Target, the ribonuclease VapC from Actinomycetota: MTVFFDTNLLAYQFDDAEPTRQARARQVFLESASEAVVSTQVLLELHAVLTRKLGRSRAQARQVLDALELDVVPADASLVRRAARTADEHALSIFDAMVLEAAVLAGCSELWTEDLSHGSSLRGVRVVNPFRADGQ

Starting design, a 93-residue minibinder: MSEKEKKKEEIKKKIKKLAEAIKEVFEEKPEDEELKEIEFDDENDKIVIGDIILDLKENPSFGLMVLVLIGQKLVRKLNLDDLLEKIKKEILN

Here is the predicted structure of the unmutated complex.
């Protein structure tokens, strides 16, 4: 079973201001990373969160990206165009639609995120929010 | 010693334990060029892993998490269940 990790699954691991989410993100990562996929967008967003929200240097953000070992779905213009259609049809932001379409392209059964409704299904991908209180 | 300083020292202990576990993997597989040497620079409070430098003085929590990512990378590449359990013990208690 292949799962797609949205950015917060990685970013919370470095967020000392969110200790409950940090602990949960670390747990999920260590239990599931061997079956996990991300996309180039997730890596870009992680870099942005590390440097702009968490105050890390560009060198520190590079160290994180160099140390990550996950399967990565590359983004190209075709993915962006599919995401734009999905965003229009489902009233999603382009960034949420990009995450969803990357999960579809990778053949993921689940997308793990806080940003879409837990338990919903979109494009054949089940949305799972691992940070819900009842999901701990 | 302040609460923040006590937490930093606890994190440094976790870092040292995890780094030793990873170093043992590197020593058992010296021919694998993807495995980097770990060097402890206690004088400058740093750990060097290939071209990655972990600064334990300023932000040991960040350094610990980078080290966890490196360890998980090895677990994935080499199927090291024992290392994964050691990582879990240090991070998840």
């Amino acid at each position: 079973m292949t799962v797609f990790f949205d950015t917060n699954l990685l970013a919370y691991q470095f967020d000392d201001a969110e200790p409950t989410r940090q602990a949960r993100a670390r747990q999920v990562f260590l239990e599931s990373a061997s079956e996990a996929v991300v996309s180039t967008q997730v890596l870009l967003e992680l870099h942005a969160v590390l440097t702009r929200k968490l105050g890390r240097s560009r060198a520190q953000a590079r160290q994180v990206l160099d140390a990550l070992e996950l399967d990565v779905v590359p983004a190209d213009a075709s993915l962006v165009r599919r995401a734009a259609r999905t965003a229009d049809e489902h009233a999603l932001s382009i960034f949420d639609a990009m995450v969803l379409e990357a999960a579809v392209l990778a053949g993921c059964s689940e997308l793990w995120t806080e940003d879409l409704s837990h338990g919903s299904s979109l494009r054949g991908v089940r949305v799972v929010n691992p940070f819900r209180a009842d999901g701990q | 010693m302040s609460e923040k300083e006590k937490k930093k020292e606890e994190i440094k202990k976790k870092i040292k334990k995890l780094a030793e576990a990873i170093k043992e993997v590197f020593e058992e597989k010296p021919e694998d060029e993807e495995l980097k040497e770990i060097e402890f620079d206690d004088e400058n409070d740093k750990i060097v892993i290939g071209d990655i430098i972990l600064d334990l003085k300023e932000n040991p929590s960040f350094g610990l998490m980078v080290l966890v990512l490196i360890g998980q990378k090895l677990v994935r590449k080499l199927n090291l269940d024992d290392l994964l359990e050691k990582i879990k013990k240090e991070i998840l208690n």

The site was largely helical, with hydrophobic target residues (Phe14, Phe29, Leu30, Val64, Ala67, Leu68) bordered by polar ones, including Gln13, Arg26, Arg56, Gln63 and an acidic loop carrying Glu69 and Asp71. The binder met it with its second and third helices and its third strand. All structures here were computed, as was every gain, loss or tie in binding, and nothing was measured.

The first mutant combined I53T, N59D and I87M. Binder Ile53 had hydrogen-bonded through its backbone to target Gln63, the loop residue Asn59 had grazed target Arg56, and Ile87 had rested on target Leu30. Predicted binding was reduced. Thr53 and Met87 kept the old contacts, while Asp59 formed a salt bridge with Arg56 but sat near target Asp16. Binder Lys73 also lost its hydrogen bond to the backbone of target Asp66. Repulsion from Asp16 may have offset the salt bridge, though no substitution could be blamed individually.

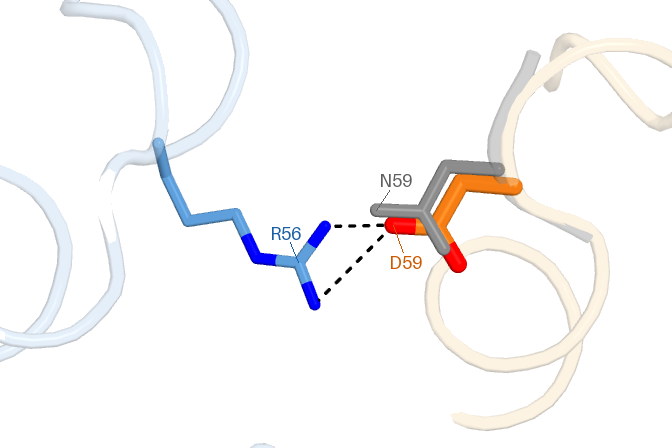
N59D beside target Arg56, with the old side chain in gray, the new one in orange and the target in blue. Dashes in these pictures mark polar contacts in a single prediction; some don't hold up in repeat predictions, and the text doesn't count them.

V68I enlarged a residue in the binder's second helix that only brushed target Leu30. The modelled interaction got weaker. Isoleucine made the same marginal contact, while binder Ile53 lost its bond to target Gln63 and binder Leu92 left target Arg26. The extra methyl group may have shifted how the binder sat.

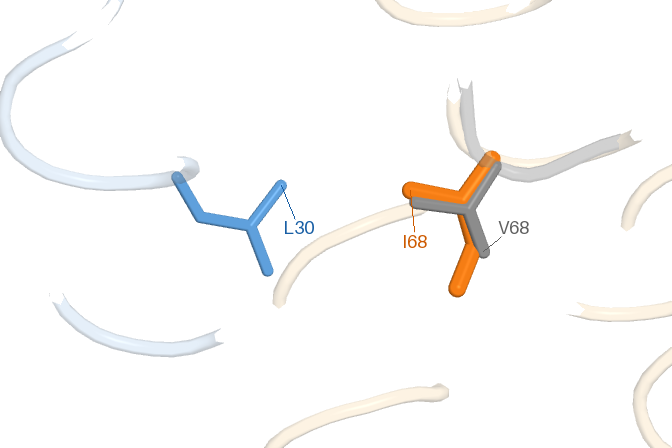
V68I next to target Leu30.

R76F replaced a second-helix arginine that formed a salt bridge with target Asp71, hydrogen-bonded to the backbone of target Glu69 and lay against Glu69 and Leu70. Predicted affinity was much lower. The ring touched target Ser34 and Glu69 but could supply neither polar interaction, so this acidic loop probably needed a positive partner.

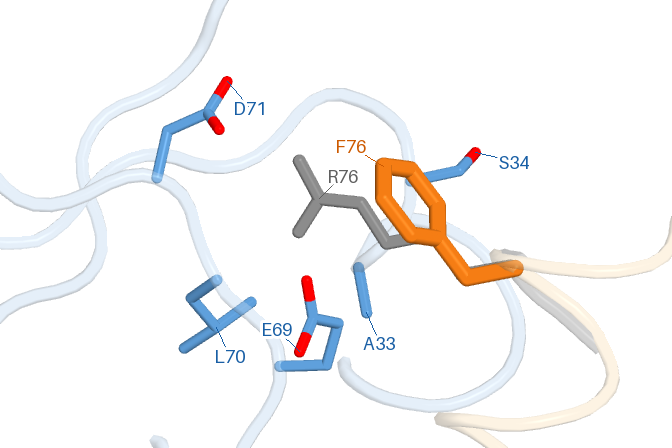
R76F among target Ala33, Ser34, Glu69, Leu70 and Asp71.

V68D put a charge in place of the binder valine at the fringe of target Leu30. Predicted binding fell sharply, and the complex could not be modelled with confidence. That left no reliable contacts to read, but desolvating a carboxylate beside a hydrophobic surface would be expected to be costly.

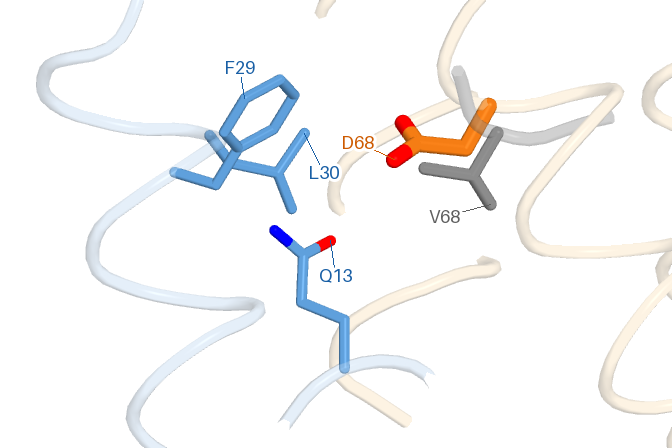
V68D with target Gln13, Phe29 and Leu30.

I53E, L69F and E90I came together. Binder Ile53 had its backbone bond to target Gln63, and Glu90 in the third helix had no lasting contact. Leu69, in the second helix, lay among target Phe14, Phe29, Val64, Ala67 and Leu68. Predicted binding was improved, and this mutant became the current lead, with all three substitutions carried forward.

Phe69 kept the leucine's partners and also reached target Gln13, and binder Ile70 now met target Ala67. Glu53 preserved the backbone bond, and Ile90 stayed out of contact. Better filling of the hydrophobic patch by an aromatic ring was a plausible explanation, although L69F was not tested alone.

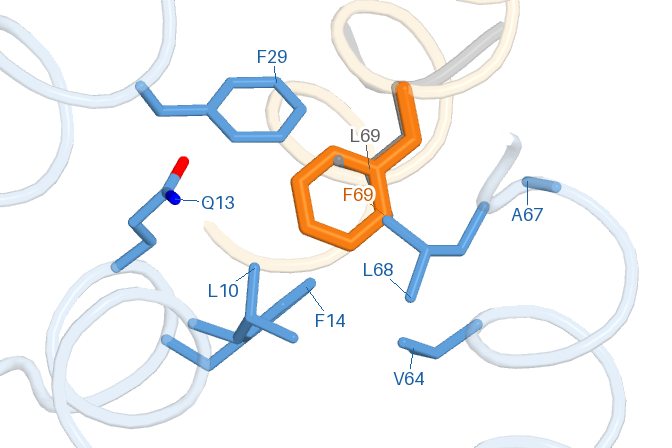
L69F amid target Leu10, Gln13, Phe14, Phe29, Val64, Ala67 and Leu68.

L92F changed a leucine near the end of the binder's third helix, which leaned on target Gln27 and Leu30. Against the current lead, predicted affinity was lower. The ring touched both residues and added target Arg26, but neighbouring binder Ile91 lost Arg26. In this background the larger side chain may simply have displaced its neighbour.

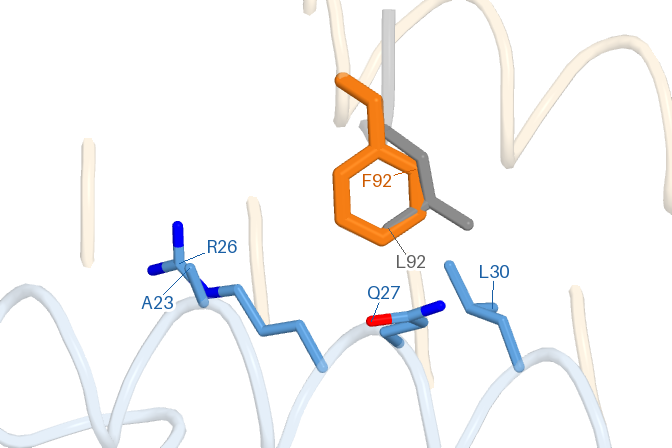
L92F alongside target Ala23, Arg26, Gln27 and Leu30.

E53K reversed the charge of the binder strand residue whose backbone bonded to target Gln63. Predicted binding was essentially unchanged, and Glu53 stayed. Lysine made the same bond, as isoleucine and threonine had, which suggested that the main chain mattered more here than the side chain.

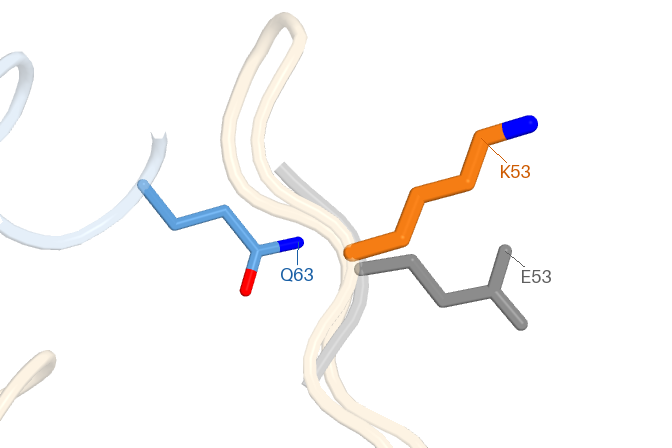
E53K near target Gln63.

M65Q swapped out a second-helix methionine that lay against target Gln13, Phe14 and Arg26. The modelled interaction got stronger, and the mutant took over as the current lead. Glutamine kept contact with Gln13 and Phe14 and added hydrogen bonds to Gln13 and Arg26, although binder Phe69 no longer reached Gln13. At this boundary between hydrophobic and polar surface, an amide probably satisfied groups that methionine could only cover.

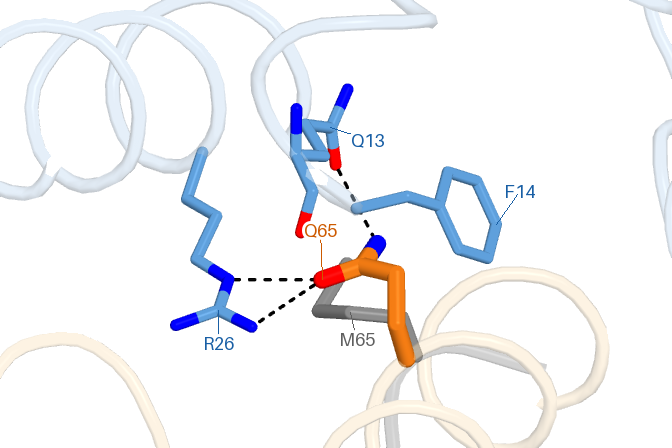
M65Q with target Gln13, Phe14 and Arg26.

N59Q lengthened the binder loop residue that skimmed target Asp16 and Arg56. There was no real change in predicted affinity, so Asn59 remained. Glutamine did hydrogen-bond to target Arg56 and Gln60, but bonds from a loop often just replace bonds to water, which may be why they added little.

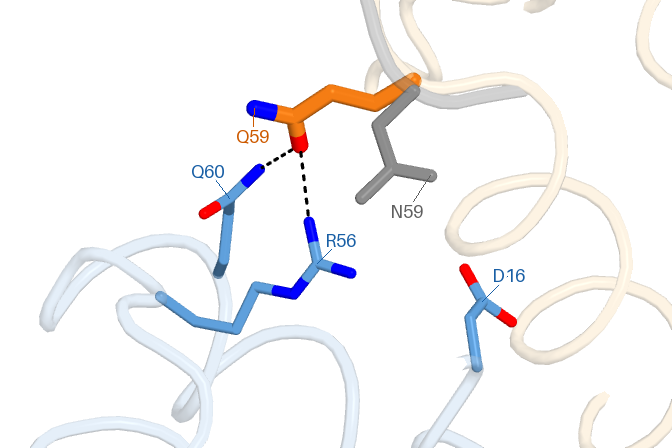
N59Q near target Asp16, Arg56 and Gln60.

The next mutant carried K29Y, Q65T and L92F. Binder Lys29 sat in a loop with no persistent target contact, Gln65 bonded to target Gln13 and Arg26 while touching Phe14, and Leu92 lay against target Arg26, Gln27 and Leu30. Predicted binding held about level, and none of the three was kept.

Tyr29 remained out of contact and Phe92 lost Arg26. Thr65 still touched Phe14 and bonded to Arg26 and to Gln13, now at its backbone. Elsewhere, binder Ser61, Val68 and Phe69 gained target Gln22, Leu30 and Leu10 respectively, while binder Glu53 lost its backbone bond. Threonine seemed able to stand in for glutamine, though gains and losses may have cancelled.

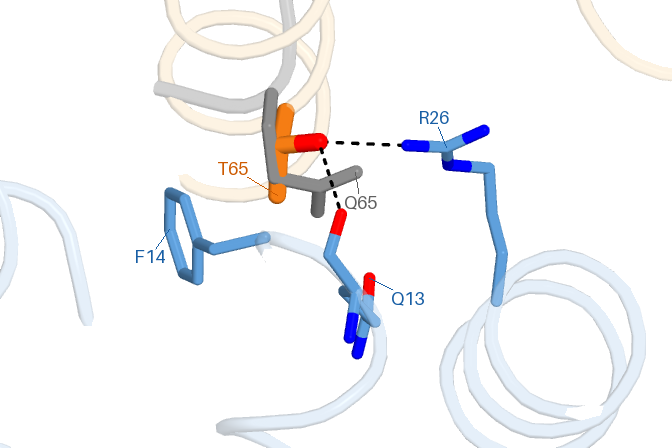
Q65T beside target Gln13, Phe14 and Arg26.

Q72A trimmed a second-helix glutamine resting on target Phe29 and Ala33. The modelled interaction was about as strong as before, and the current lead stood. Alanine retained Phe29 and gave up Ala33, implying that the outer part of the glutamine contributed little.

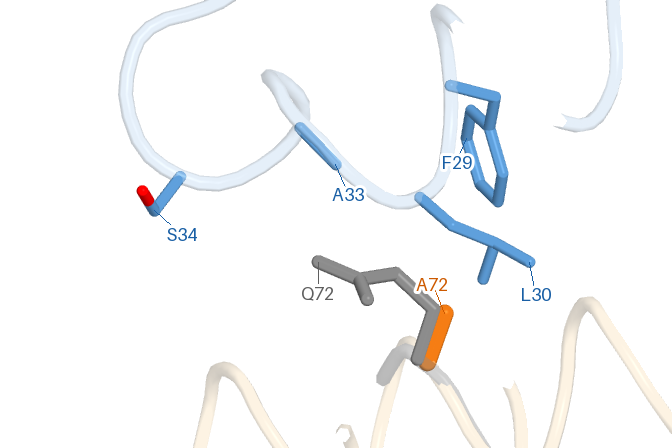
Q72A with target Phe29, Leu30, Ala33 and Ser34.

L92F was then tried alone on the lead containing Gln65, where binder Leu92 touched target Arg26, Gln27 and Leu30. Predicted affinity was about the same, and leucine was retained. The ring lost Leu30, and binder Ile91 lost both Arg26 and Leu30. The contacts did not explain why this was tolerated when the earlier L92F was not, but the extra bulk brought no predicted gain in either background.

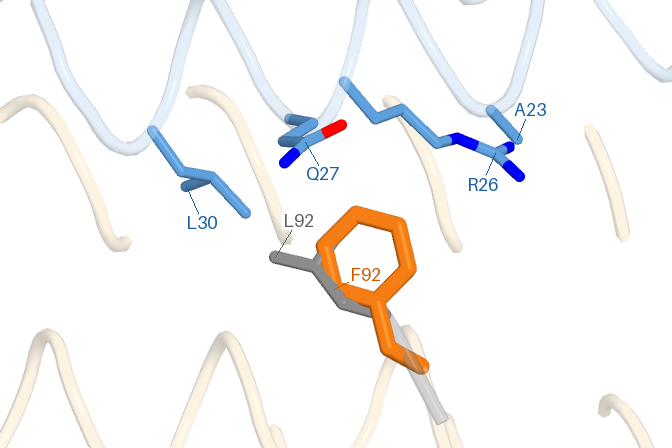
L92F beside target Ala23, Arg26, Gln27 and Leu30.

K77L replaced a second-helix lysine that made only glancing contact with target Glu69. This left predicted binding effectively unchanged, and it was not adopted. Leucine sat more fully against Glu69, but a nonpolar contact with an acidic side chain probably offered little.

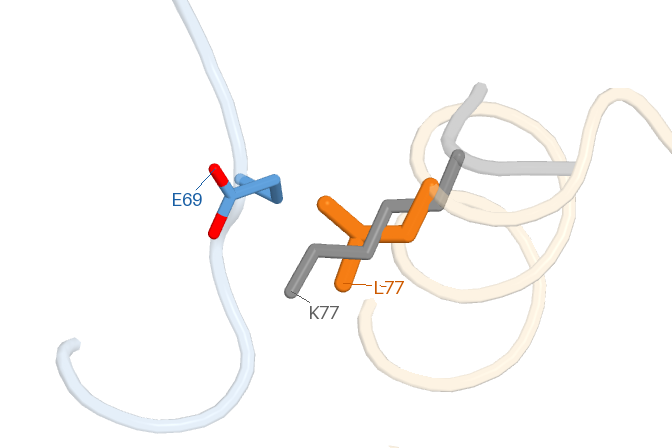
K77L next to target Glu69.

N59Q, Q65T and R76K were made together. Binder Asn59 had been at the edge of target Asp16 and Arg56, and Gln65 had bonded to target Gln13 and Arg26. Arg76 had paired with target Asp71 while touching Glu69 and Leu70. The mutant roughly tied with the current lead in predicted affinity and did not replace it.

Gln59 and Thr65 repeated their earlier hydrogen bonds, and Lys76 kept the salt bridge and the Glu69 contact but not Leu70. Binder Phe69 regained target Gln13, while binder Glu53 lost its backbone bond and Leu92 lost Arg26. Set beside R76F, this suggested that positive charge was the main requirement at binder position 76.

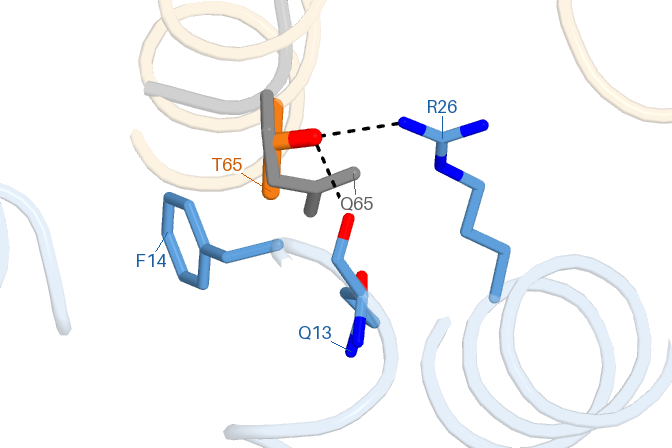
Q65T with target Gln13, Phe14 and Arg26.

Another mutant combined I52A, F62S and K73Y. Binder Ile52, on the strand, had rested against target Gln63. In the second helix, Phe62 had nestled among target Phe14, Arg56, Gln60 and Val64, and Lys73 had bonded to the backbone of target Asp66 and touched Glu69. The modelled interaction weakened.

Ala52 fell out of contact, Ser62 offered only a hydrogen bond to Arg56, and Tyr73 touched Glu69 without the Asp66 bond. Binder Val66 picked up target Val64, and binder Arg76 lost target Leu70. Removing the Phe62 ring was a likely cost, but all three substitutions gave something up.

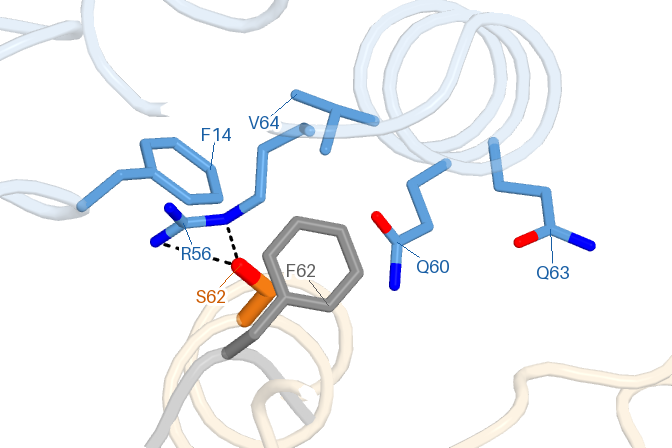
F62S among target Phe14, Arg56, Gln60, Gln63 and Val64.

F69V shrank the binder residue surrounded by target Phe14, Phe29, Val64, Ala67 and Leu68. Predicted affinity went down. Valine reached only Ala67 and Leu68, and binder Lys73 lost its bond to Asp66. This single substitution supported the idea that the patch needed a side chain large enough to reach both target phenylalanines.

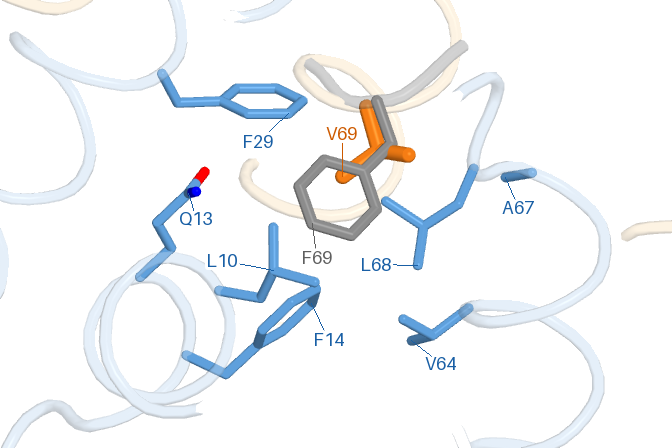
F69V amid target Leu10, Gln13, Phe14, Phe29, Val64, Ala67 and Leu68.

Q65T was also combined with K73E and R76I. Binder Gln65 had bonded to target Gln13 and Arg26, Lys73 had engaged target Asp66 and Glu69, and Arg76 had held the salt bridge to target Asp71. Predicted binding was reduced.

Thr65 bonded as it had before, but Glu73 lost the Asp66 bond and placed its negative charge near Glu69, while Ile76 moved to target Ala33 and Ser34. Binder Gln72 gained bonds to the backbone of target Phe29 and Leu30, and binder Phe69 reached target Leu10. Since Thr65 had appeared in two neutral mutants, the loss of positive charge facing the acidic loop was the likelier cause.

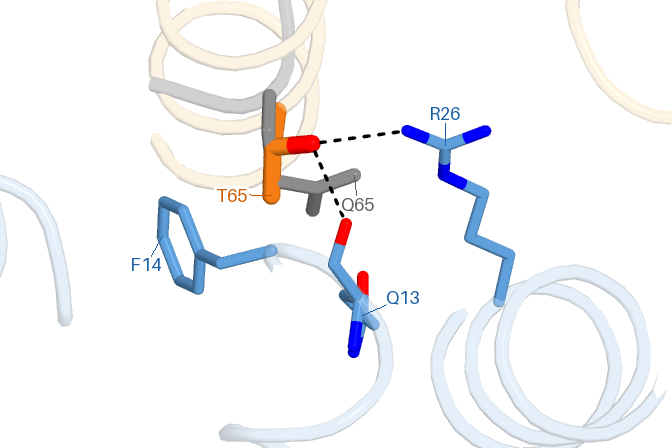
Q65T near target Gln13, Phe14 and Arg26.

The best design overall was the M65Q mutant, which carried I53E, M65Q, L69F and E90I relative to the start. It had a confidently modelled interface and higher predicted affinity than the starting design.

Final sequence: MSEKEKKKEEIKKKIKKLAEAIKEVFEEKPEDEELKEIEFDDENDKIVIGDIELDLKENPSFGLQVLVFIGQKLVRKLNLDDLLEKIKKIILN

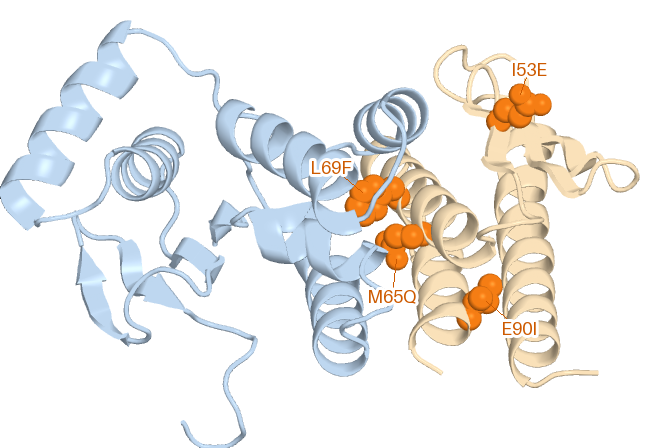
The whole final complex, with the target in pale blue, the binder in pale orange and side chains that differ from the start as orange spheres.

For this target, the predictions favored a large hydrophobic side chain at binder position 69, with phenylalanine spanning target Phe14, Phe29 and Val64, and probably a second ring at binder position 62. They favored a neutral hydrogen-bonding residue at binder position 65, facing target Gln13 and Arg26: glutamine, with threonine tolerated in combinations. The target's acidic loop called for a positive charge at binder position 76 and probably at 73. The binder's third helix covered target Leu30 with mostly aliphatic side chains, while binder positions 53, 72 and 77 accepted the single substitutions tried.

The predictions argued against shrinking binder position 69, removing the charge at 76, adding bulk at 92, or replacing Val68 with isoleucine and especially aspartate. Acidic residues beside target Asp16 or Glu69 were also suspect, though they were only tried alongside other substitutions.